A minibinder for a Leptospira oxidoreductase

Our target is an oxidoreductase from Leptospira, a member of the short chain dehydrogenase/reductase family. The site we care about combines helices, which offer both greasy and polar side chains, with a strand whose backbone is open to hydrogen bonding.

Here is the target sequence, which may be just one domain of the protein: MTQRNILITGSNRGIGLELTKQFLSQGDQVFALCRKSSSELIHLKPTRIFEGMDVLNSNSIRDLPSKLLDTKIDILINNAGILIPDNLQSLDEENVFTQFLVNALGPLKVVKVLLSSLKKMQS

And here is our starting minibinder, 75 residues long: GFGVLNGMPYEETVRDFYDENGELIRRMATVTVPPPETKEDEKKPADIIIHVVERLEKEAEEEGVDPRIPFLIVN

A model of the two together, with the target as the first chain:
């Protein structure tokens, strides 16, 4: 079986941490992205841990391709997101916009930054 | 679409992206899983996501397409 390079955002807790654990147990290489690591994540010994990665802050993720160097990413799991509680009887445009930024635009920024690192990239 | 794994329901939407020559360059899946209540509950949503990844890779292989990386957005 070919070894896979899997990049997971939001890997320090919750579902992202469990994904990291299970992919590592299958023999995959896991590149863990998070804002702040956790003792649980460090204990799992992922292939790499990238701290200070905030999908809302483009500057924080801008250098990620250079940190990955020649590594080709086979699977990107965008797990980082937020849910801002809102009232169904009234729509708060600021909350909707913020959720769009994190849940939709954030993943797009990660893809844009990592385009050269994704598998089947040319020059 | 709707799926069930080990009695747990989930939703997924798959989008394909093509280059100007009609070649598939990316496949993206958005997966909505139930919120976990405990650490053991986090295993169930993780199983769903892993299942989707493995199924998409198998489907790409069966279609005769180069393995494309699915991008998963967990809600």
């Amino acid at each position: 079986m070919t070894q896979r390079n899997i990049l997971i955002t939001g890997s320090n807790r919750g579902i992202g941490l469990e994904l990291t654990k299970q992919f590592l147990s299958q023999g995959d290489q896991v590149f863990a992205l998070c804002r702040k690591s956790s003792s649980e994540l460090i204990h799992l010994k992922p292939t790499r841990i990238f701290e200070g990665m905030d999908v809302l802050n483009s500057n924080s993720i801008r250098d990620l391709p250079s940190k990955l160097l020649d590594t080709k990413i086979d699977i990107l799991i965008n797990n980082a997101g937020i849910l801002i509680p809102d009232n169904l009887q009234s729509l708060d445009e600021e909350n909707v916009f913020t959720q769009f930024l994190v849940n939709a635009l954030g993943p797009l920024k990660v893809v844009k930054v990592l385009l050269s690192s994704l598998k089947k990239m040319q020059s | 679409g709707f799926g069930v794994l080990n009695g747990m329901p989930y939703e997924e939407t798959v989008r394909d992206f093509y280059d100007e020559n009609g070649e598939l360059i990316r496949r993206m899946a958005t997966v909505t899983v139930p919120p976990p209540e405990t650490k053991e509950d986090e295993k169930k949503p993780a199983d769903i996501i892993i299942h989707v990844v493995e199924r998409l890779e198998k489907e790409a292989e069966e279609e005769g397409v180069d393995p494309r990386i699915p991008f998963l957005i967990v809600n």

Every structure and binding change we discuss is computed, and none has been checked by measurement.

At the start, the binder's helix lays Pro45, Ala46, Ile49 and Ile50 against the target helix that carries Ile15, Glu18, Leu19, Gln22 and Phe23. The binder's fourth strand runs beside target Leu76, Ile77 and Asn78. Each mutant is made from, and compared with, the best design so far, which I'll call the current lead.

Here's what Ala46 to Gln with Phe71 to Tyr does to this binder: it sharply lowers predicted affinity. Gln46 still lies against target Glu18 and Leu19, while Tyr71 exchanges packing against target Leu76 and Val111 for backbone hydrogen bonds to Asp74 and Leu76. The binder moves, and its helix loses touch with target Gly14 and Phe23. This mutant alone can't tell us which replacement is responsible.

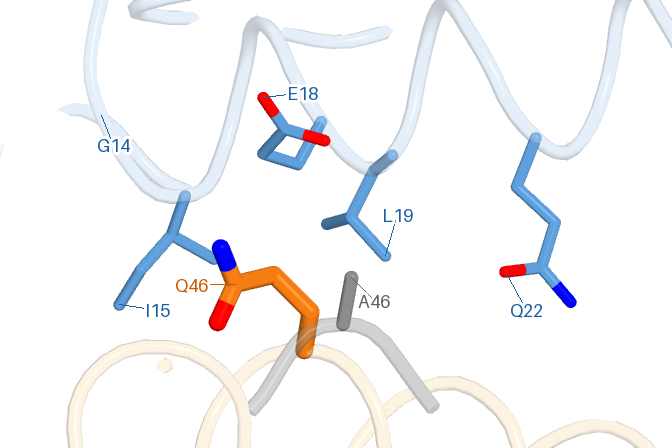
Binder Ala46 to Gln, with the old side chain gray, the new one orange, and target residues including Glu18 and Leu19 blue. These views use one predicted model apiece and draw its polar contacts as dashes; the discussion ignores those that don't recur across predictions.

Our calculations indicate that Phe71 to Val is about neutral toward complex formation. The phenylalanine ring rests on target Leu76 and Val111, whereas valine, in a shifted pose, only grazes Leu76. Apparently the ring's contacts are dispensable.

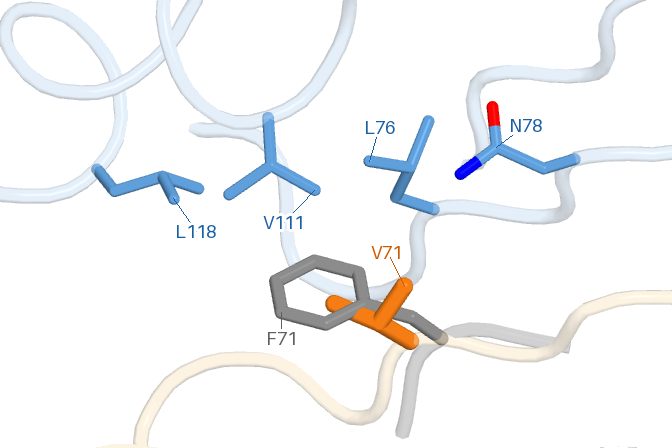
Binder Phe71 to Val, with target Leu76, Asn78, Val111 and Leu118.

When Ala46 to Gln is introduced by itself, predicted binding declines steeply. Like alanine, glutamine meets target Glu18 and Leu19, but the binder is displaced, with its Glu42 leaving target Gly14 and its strand contacts rearranging. So this replacement is enough for a large loss, probably because a long side chain doesn't fit where the helices come close.

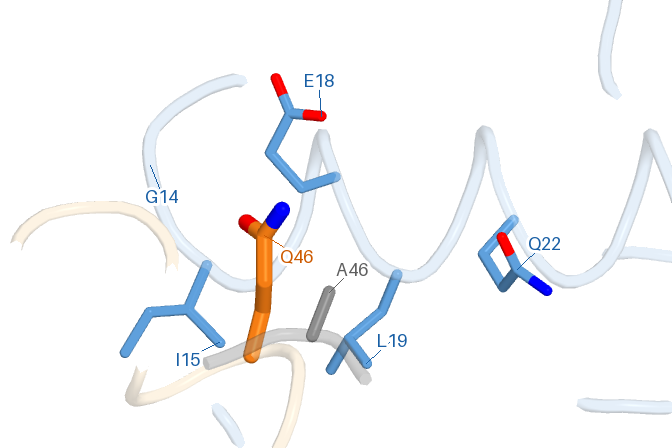
Binder Ala46 to Gln, with target Gly14, Ile15, Glu18, Leu19 and Gln22.

Now take the binder carrying Leu72 to Phe and Val74 to Asn, which roughly matches the current lead in predicted binding. Leu72 makes backbone hydrogen bonds to target Leu76 and Asn78; Phe72 instead leans on target Leu76, Val111 and Leu118, and Asn74 keeps a hydrogen bond to Asn78. Binder Phe71 and Ile73 take over the backbone pairing, so the strand seems to trade one workable arrangement for another.

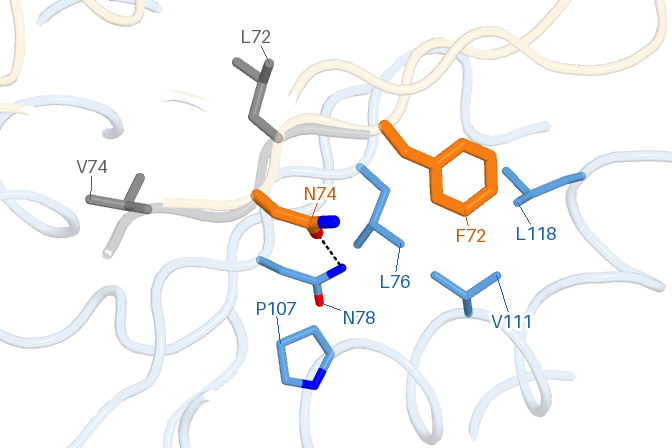
Binder Leu72 to Phe and Val74 to Asn near target Leu76, Asn78 and Val111, with the old binder laid onto the new pose.

What does Glu59 to Arg do? It leaves predicted affinity essentially unchanged. This position is on the binder's helix, but neither side chain has a lasting contact with the target, which likely explains why reversing the charge matters so little.

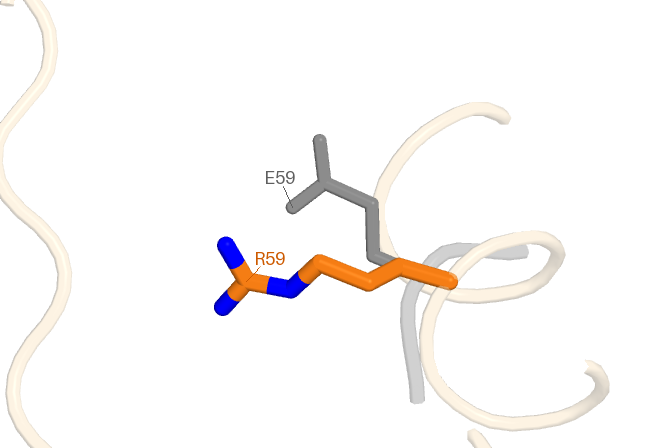
Binder Glu59 to Arg, with no target residue close enough to draw.

By our calculations, Glu57 to Asp with Arg68 to Lys has little effect on complex formation. Both replacements preserve charge. The shorter Asp57 still forms the salt bridge to target Arg4, and neither residue at binder position 68 engages the target steadily. Elsewhere, binder Val53 gains target Phe23 as binder Ile73 loses Pro107.

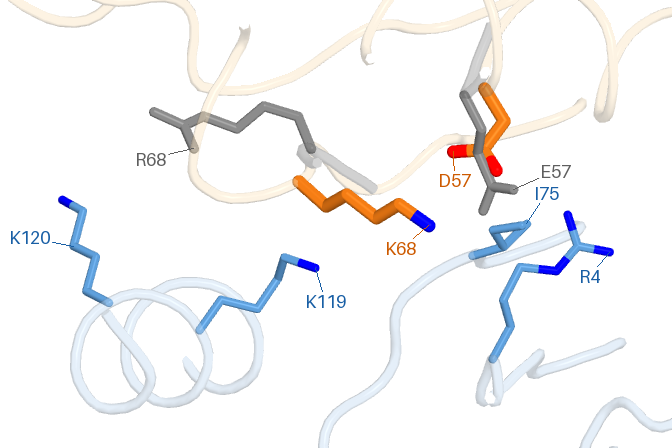
Binder Glu57 to Asp and Arg68 to Lys, with target Arg4, Ile75, Lys119 and Lys120.

When Ala46 to Ile goes into the current lead, modelled binding falls a long way. Isoleucine reaches target Ile15 as well as Glu18 and Leu19, but the binder shifts: its Pro45 leaves Ile15, its Glu42 leaves Gly14, and its Leu72 loses the backbone bond to Asn78. A greasy side chain fares as poorly as polar glutamine, which points to size as the problem.

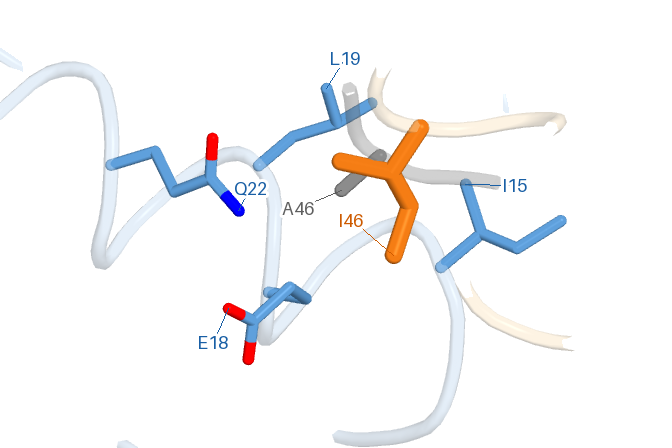
Binder Ala46 to Ile, with target Ile15, Glu18, Leu19 and Gln22.

Next is the binder carrying Asp47 to Pro, which is predicted to bind far more weakly than the current lead. Aspartate only brushes target Gln22, yet the mutant can't be placed on the target with confidence. Proline lacks the backbone amide hydrogen that a helix uses, so it plausibly distorts the helix right beside binder Ala46.

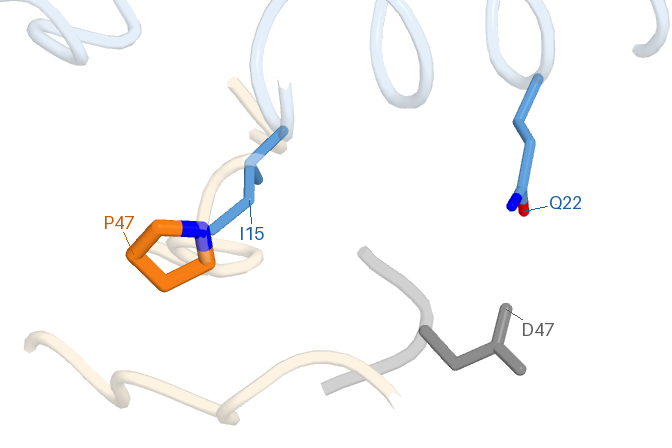
Binder Asp47 to Pro near target Ile15 and Gln22, with the mutant laid onto the earlier design's pose.

Here's what Ile49 to Ala with Val74 to Gly does: it greatly reduces computed affinity. Ala49 still meets target Leu19, though with less hydrophobic surface to offer. Gly74 loses valine's backbone bond to target Asn78, and as the binder moves, its Leu72 leaves target Ile77. Thinner helix packing and a floppier strand could both contribute.

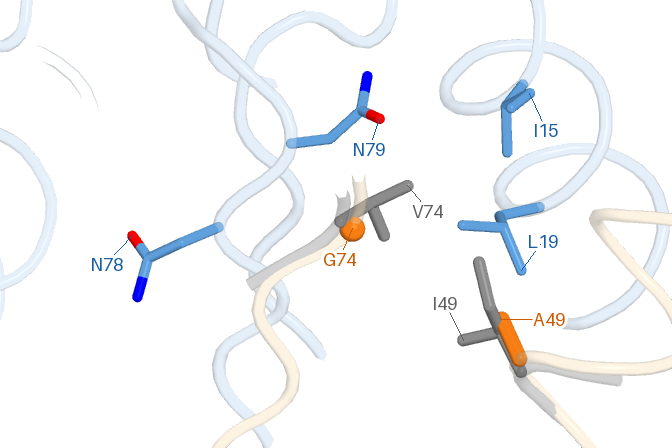
Binder Ile49 to Ala and Val74 to Gly, with target Ile15, Leu19, Asn78 and Asn79.

The calculations find Asp66 to Ser with Ile73 to Gln roughly neutral for forming the complex. In a binder loop, Asp66 has no regular partner, while Ser66 touches target Met121 and makes a backbone bond to Gln122. Gln73 sits against target Pro107, as isoleucine does. Binder Leu24, Ile25 and Arg27 also reach Met121, but the added contacts bring no clear gain, and we stay with the starting design.

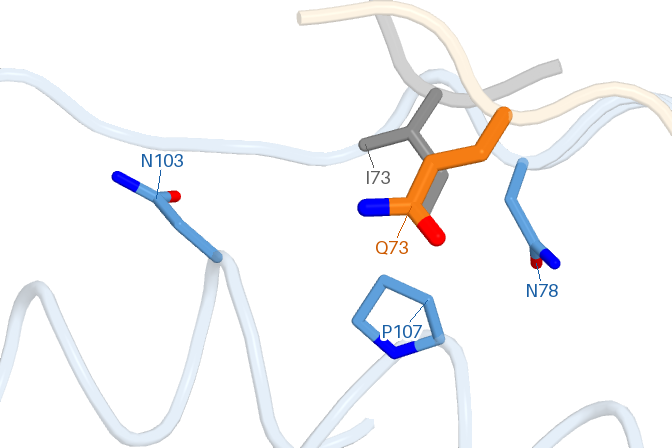
Binder Ile73 to Gln, with target Asn78, Asn103 and Pro107.

When Pro70 to Val is introduced, predicted binding improves, and this mutant becomes the current lead. Proline only skims target Ile75 and Leu76, whereas valine settles against Leu76 and Leu118. The strand pairing also slides: binder Ile69 and Phe71 now bond to the backbone of target Leu76, binder Leu72 gives up its Ile77 contact and its backbone bond to Asn78, and binder Arg68 reaches Leu118. Valine suits a strand much better than proline does, so the gain probably reflects backbone shape as well as hydrophobic packing.

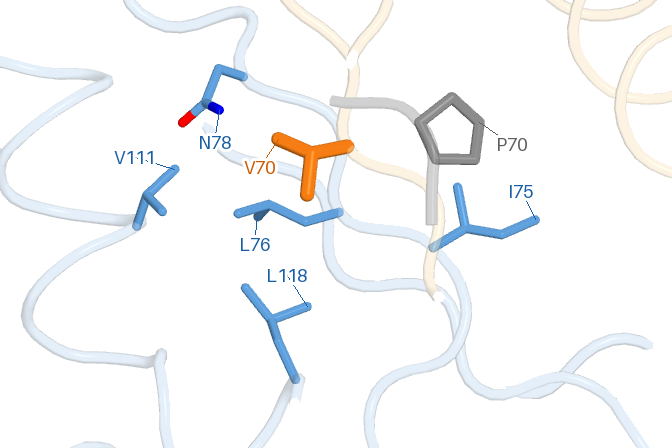
Binder Pro70 to Val, with target Ile75, Leu76, Val111 and Leu118.

Consider the binder carrying Ile49 to Trp and Ile73 to Val, which falls far short of the current lead in predicted binding. In the lead, binder Ile49 rests on target Leu19, and binder Ile73 on target Ile77 and Asn79. The mutant has no reliable bound arrangement. Tryptophan may be too bulky to sit between the helices, though this pair doesn't separate the replacements.

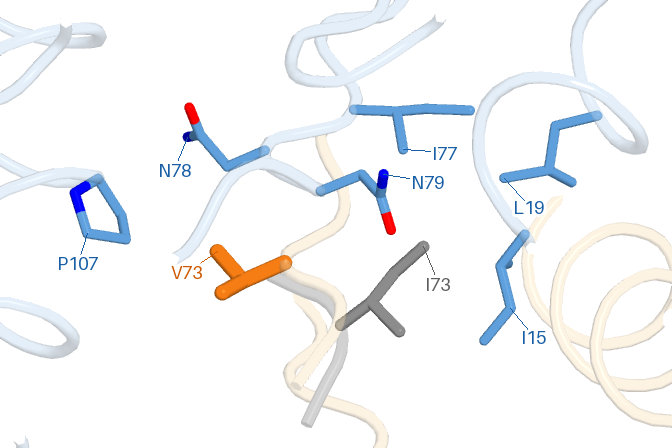
Binder Ile73 to Val, with target residues including Ile77, Asn78 and Asn79.

And what does Ile73 to His do to the binder? It lowers predicted affinity. Isoleucine lies against target Ile77 and Asn79 and pairs with the backbone of Asn78. Histidine makes only glancing contact with target Asn78, Asn103 and Pro107. Its flat, polar ring seems less able to hold this end of the strand in its present alignment.

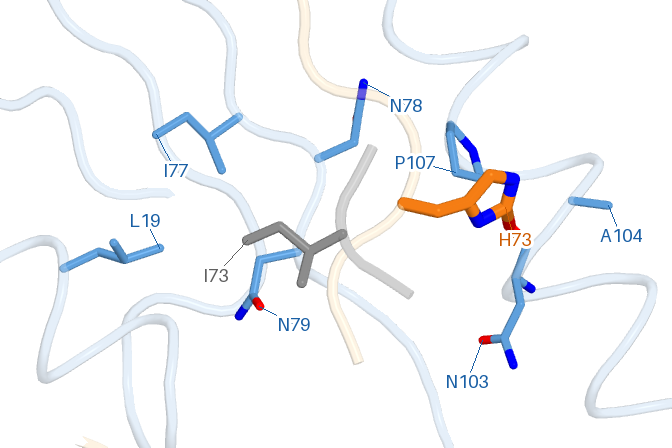
Binder Ile73 to His, with target Ile77, Asn78, Asn79, Asn103 and Pro107.

Our calculations indicate that Glu42 to Thr with Ala46 to Ile disfavors complex formation. Binder position 42 switches from target Gly14 to Ile15, and Ile46 again adds Ile15 to alanine's contacts with Glu18 and Leu19. Meanwhile, binder Ile50 loses target Gln22, and binder Ile73 loses Asn79. Crowding at position 46 would fit. The loss is milder than with Ile46 earlier, but the lead has changed too, so we can't credit threonine.

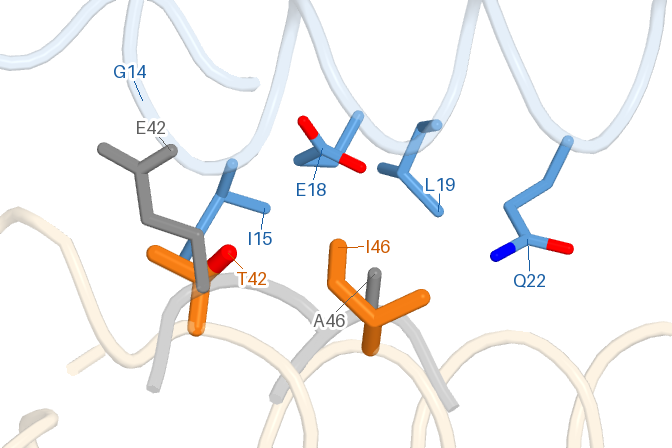
Binder Glu42 to Thr and Ala46 to Ile, with target Gly14, Ile15, Glu18 and Leu19.

When Phe71 to Val and Ile73 to Val enter the current lead together, modelled binding holds steady. Both positions stop touching target Ile77, but Val71 keeps the backbone pairing with target Leu76 and Asn78, and Val73 with Asn78. Binder Val53 and Ile69 also pick up target Ile75. Smaller, strand-friendly side chains appear sufficient while that pairing survives. With no clear gain, the lead stays as it is.

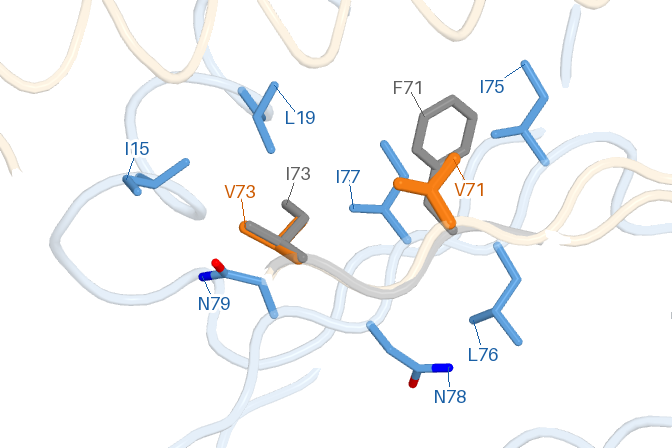
Binder Phe71 to Val and Ile73 to Val, with target Ile75, Leu76, Ile77 and Asn78.

Now we have the binder carrying Ala46 to Met and Asp47 to Thr, which is predicted to underperform the current lead by a wide margin. In the lead, Ala46 nestles against target Glu18 and Leu19, and Asp47 hardly reaches Gln22. The mutant's placement is too uncertain for us to read its contacts. Excess bulk at position 46 is again plausible, although threonine, a poor helix former, may share the blame.

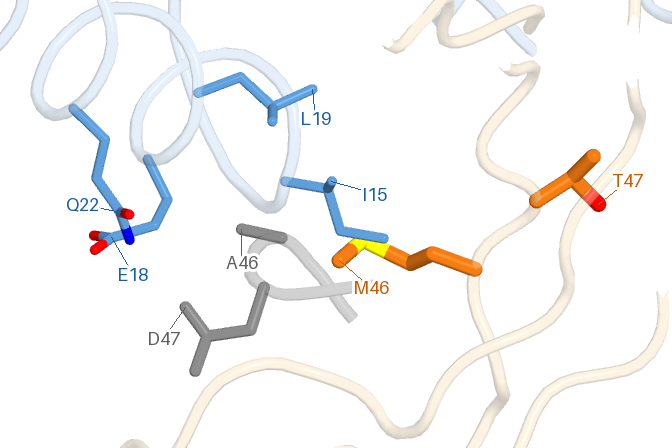
Binder Ala46 to Met and Asp47 to Thr near target Glu18, Leu19 and Gln22, with the mutant laid onto the earlier design's pose.

Here's what Asn75 to Tyr does at the binder's tail: it weakens predicted affinity. Asparagine scarcely meets target Ile15, while tyrosine lies against it and hydrogen bonds to target Asn79. Binder Phe71 also gains target Ile75. These contacts don't explain the loss.

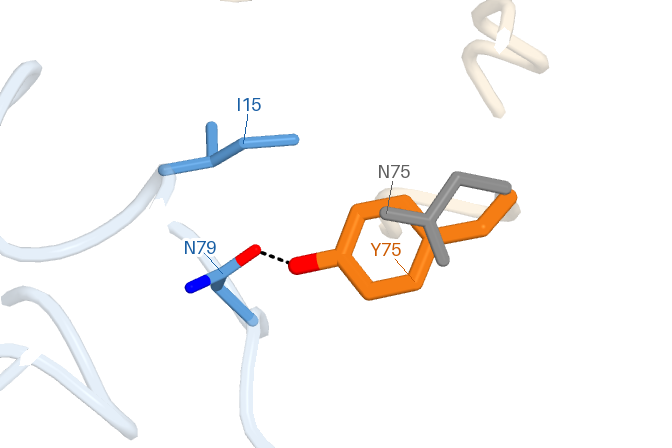
Binder Asn75 to Tyr, with target Ile15 and Asn79.

In our calculations, Ile73 to Val alone is about neutral toward complex formation. Valine gives up isoleucine's packing against target Ile77 and Asn79 but retains the backbone bond to Asn78. Histidine loses that bond as well, which suggests it matters more than the packing. We can also infer that tryptophan at binder position 49 is the main trouble in the earlier pair.

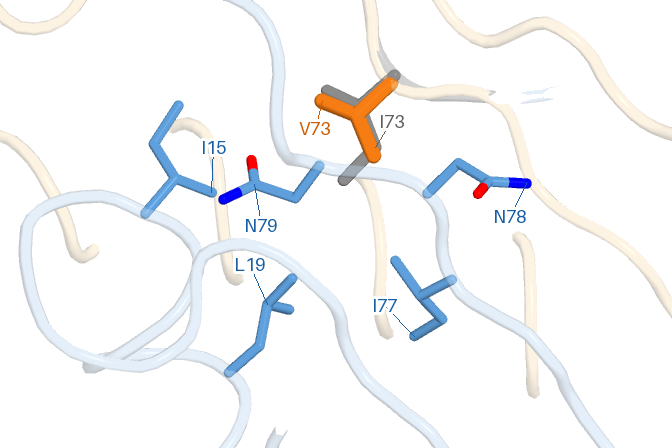
Binder Ile73 to Val, with target Ile15, Leu19, Ile77, Asn78 and Asn79.

When Arg68 to Ala and Phe71 to Val are introduced together, predicted binding improves, and we carry both forward. Ala68 stays against target Leu118 but loses arginine's salt bridge to Asp74 and its hydrogen bond to the Leu118 backbone. Val71 keeps the backbone pairing with target Leu76 and Asn78, and the contact with Ile77. Elsewhere, binder Met28 reaches target Val111, binder Val53 reaches Ile75, and binder Asp66 forms a salt bridge with Lys119, while binder Val70 leaves Leu118 and binder Leu72 leaves Pro107. Trimming the side chains may let neighboring parts settle closer. Earlier mutants with Val71 are neutral, which hints at Ala68 or the combination, but Ala68 is never tested alone.

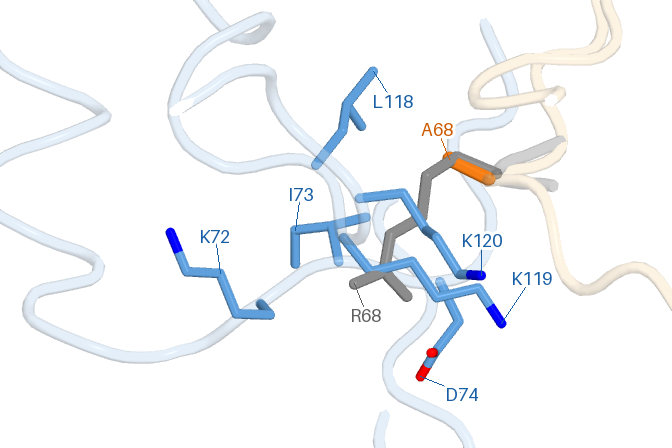
Binder Arg68 to Ala, with target Asp74, Leu118, Lys119 and Lys120.

That mutant is our best design overall. It carries Arg68 to Ala, Pro70 to Val and Phe71 to Val, and it is predicted to bind far better than the start, with a confidently modelled interface.

Here is its sequence: GFGVLNGMPYEETVRDFYDENGELIRRMATVTVPPPETKEDEKKPADIIIHVVERLEKEAEEEGVDPAIVVLIVN

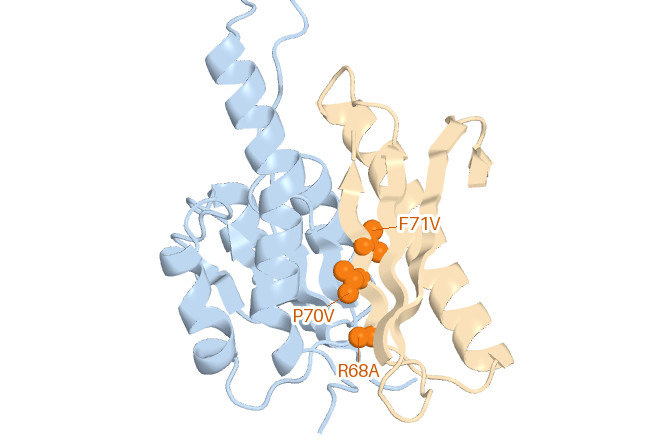
The whole final complex, with the target pale blue, the binder pale orange, and side chains that differ from the start as orange spheres.

So what does this target want? On the binder's helix, the predictions favor a small residue at position 46, against target Glu18 and Leu19, where every mutant with something larger than alanine does worse. They favor keeping the medium-sized, hydrophobic Ile49 against target Leu19 and Ile77. Binder Ile50, never varied, covers target Leu19, Gln22 and Phe23, and either acidic residue at position 57 can pair with target Arg4.

On the binder's strand, the predictions favor backbone pairing from positions 69, 71 and 73 to target Asp74, Leu76 and Asn78, with valine at position 70 against Leu76. Valine suffices at 71, where it does well alongside alanine at 68, and isoleucine or valine serves at 73. They disfavor proline at 47 or 70, histidine at 73 and tyrosine at 75. Above all, they favor compact side chains that let the helix sit close and keep the strand paired.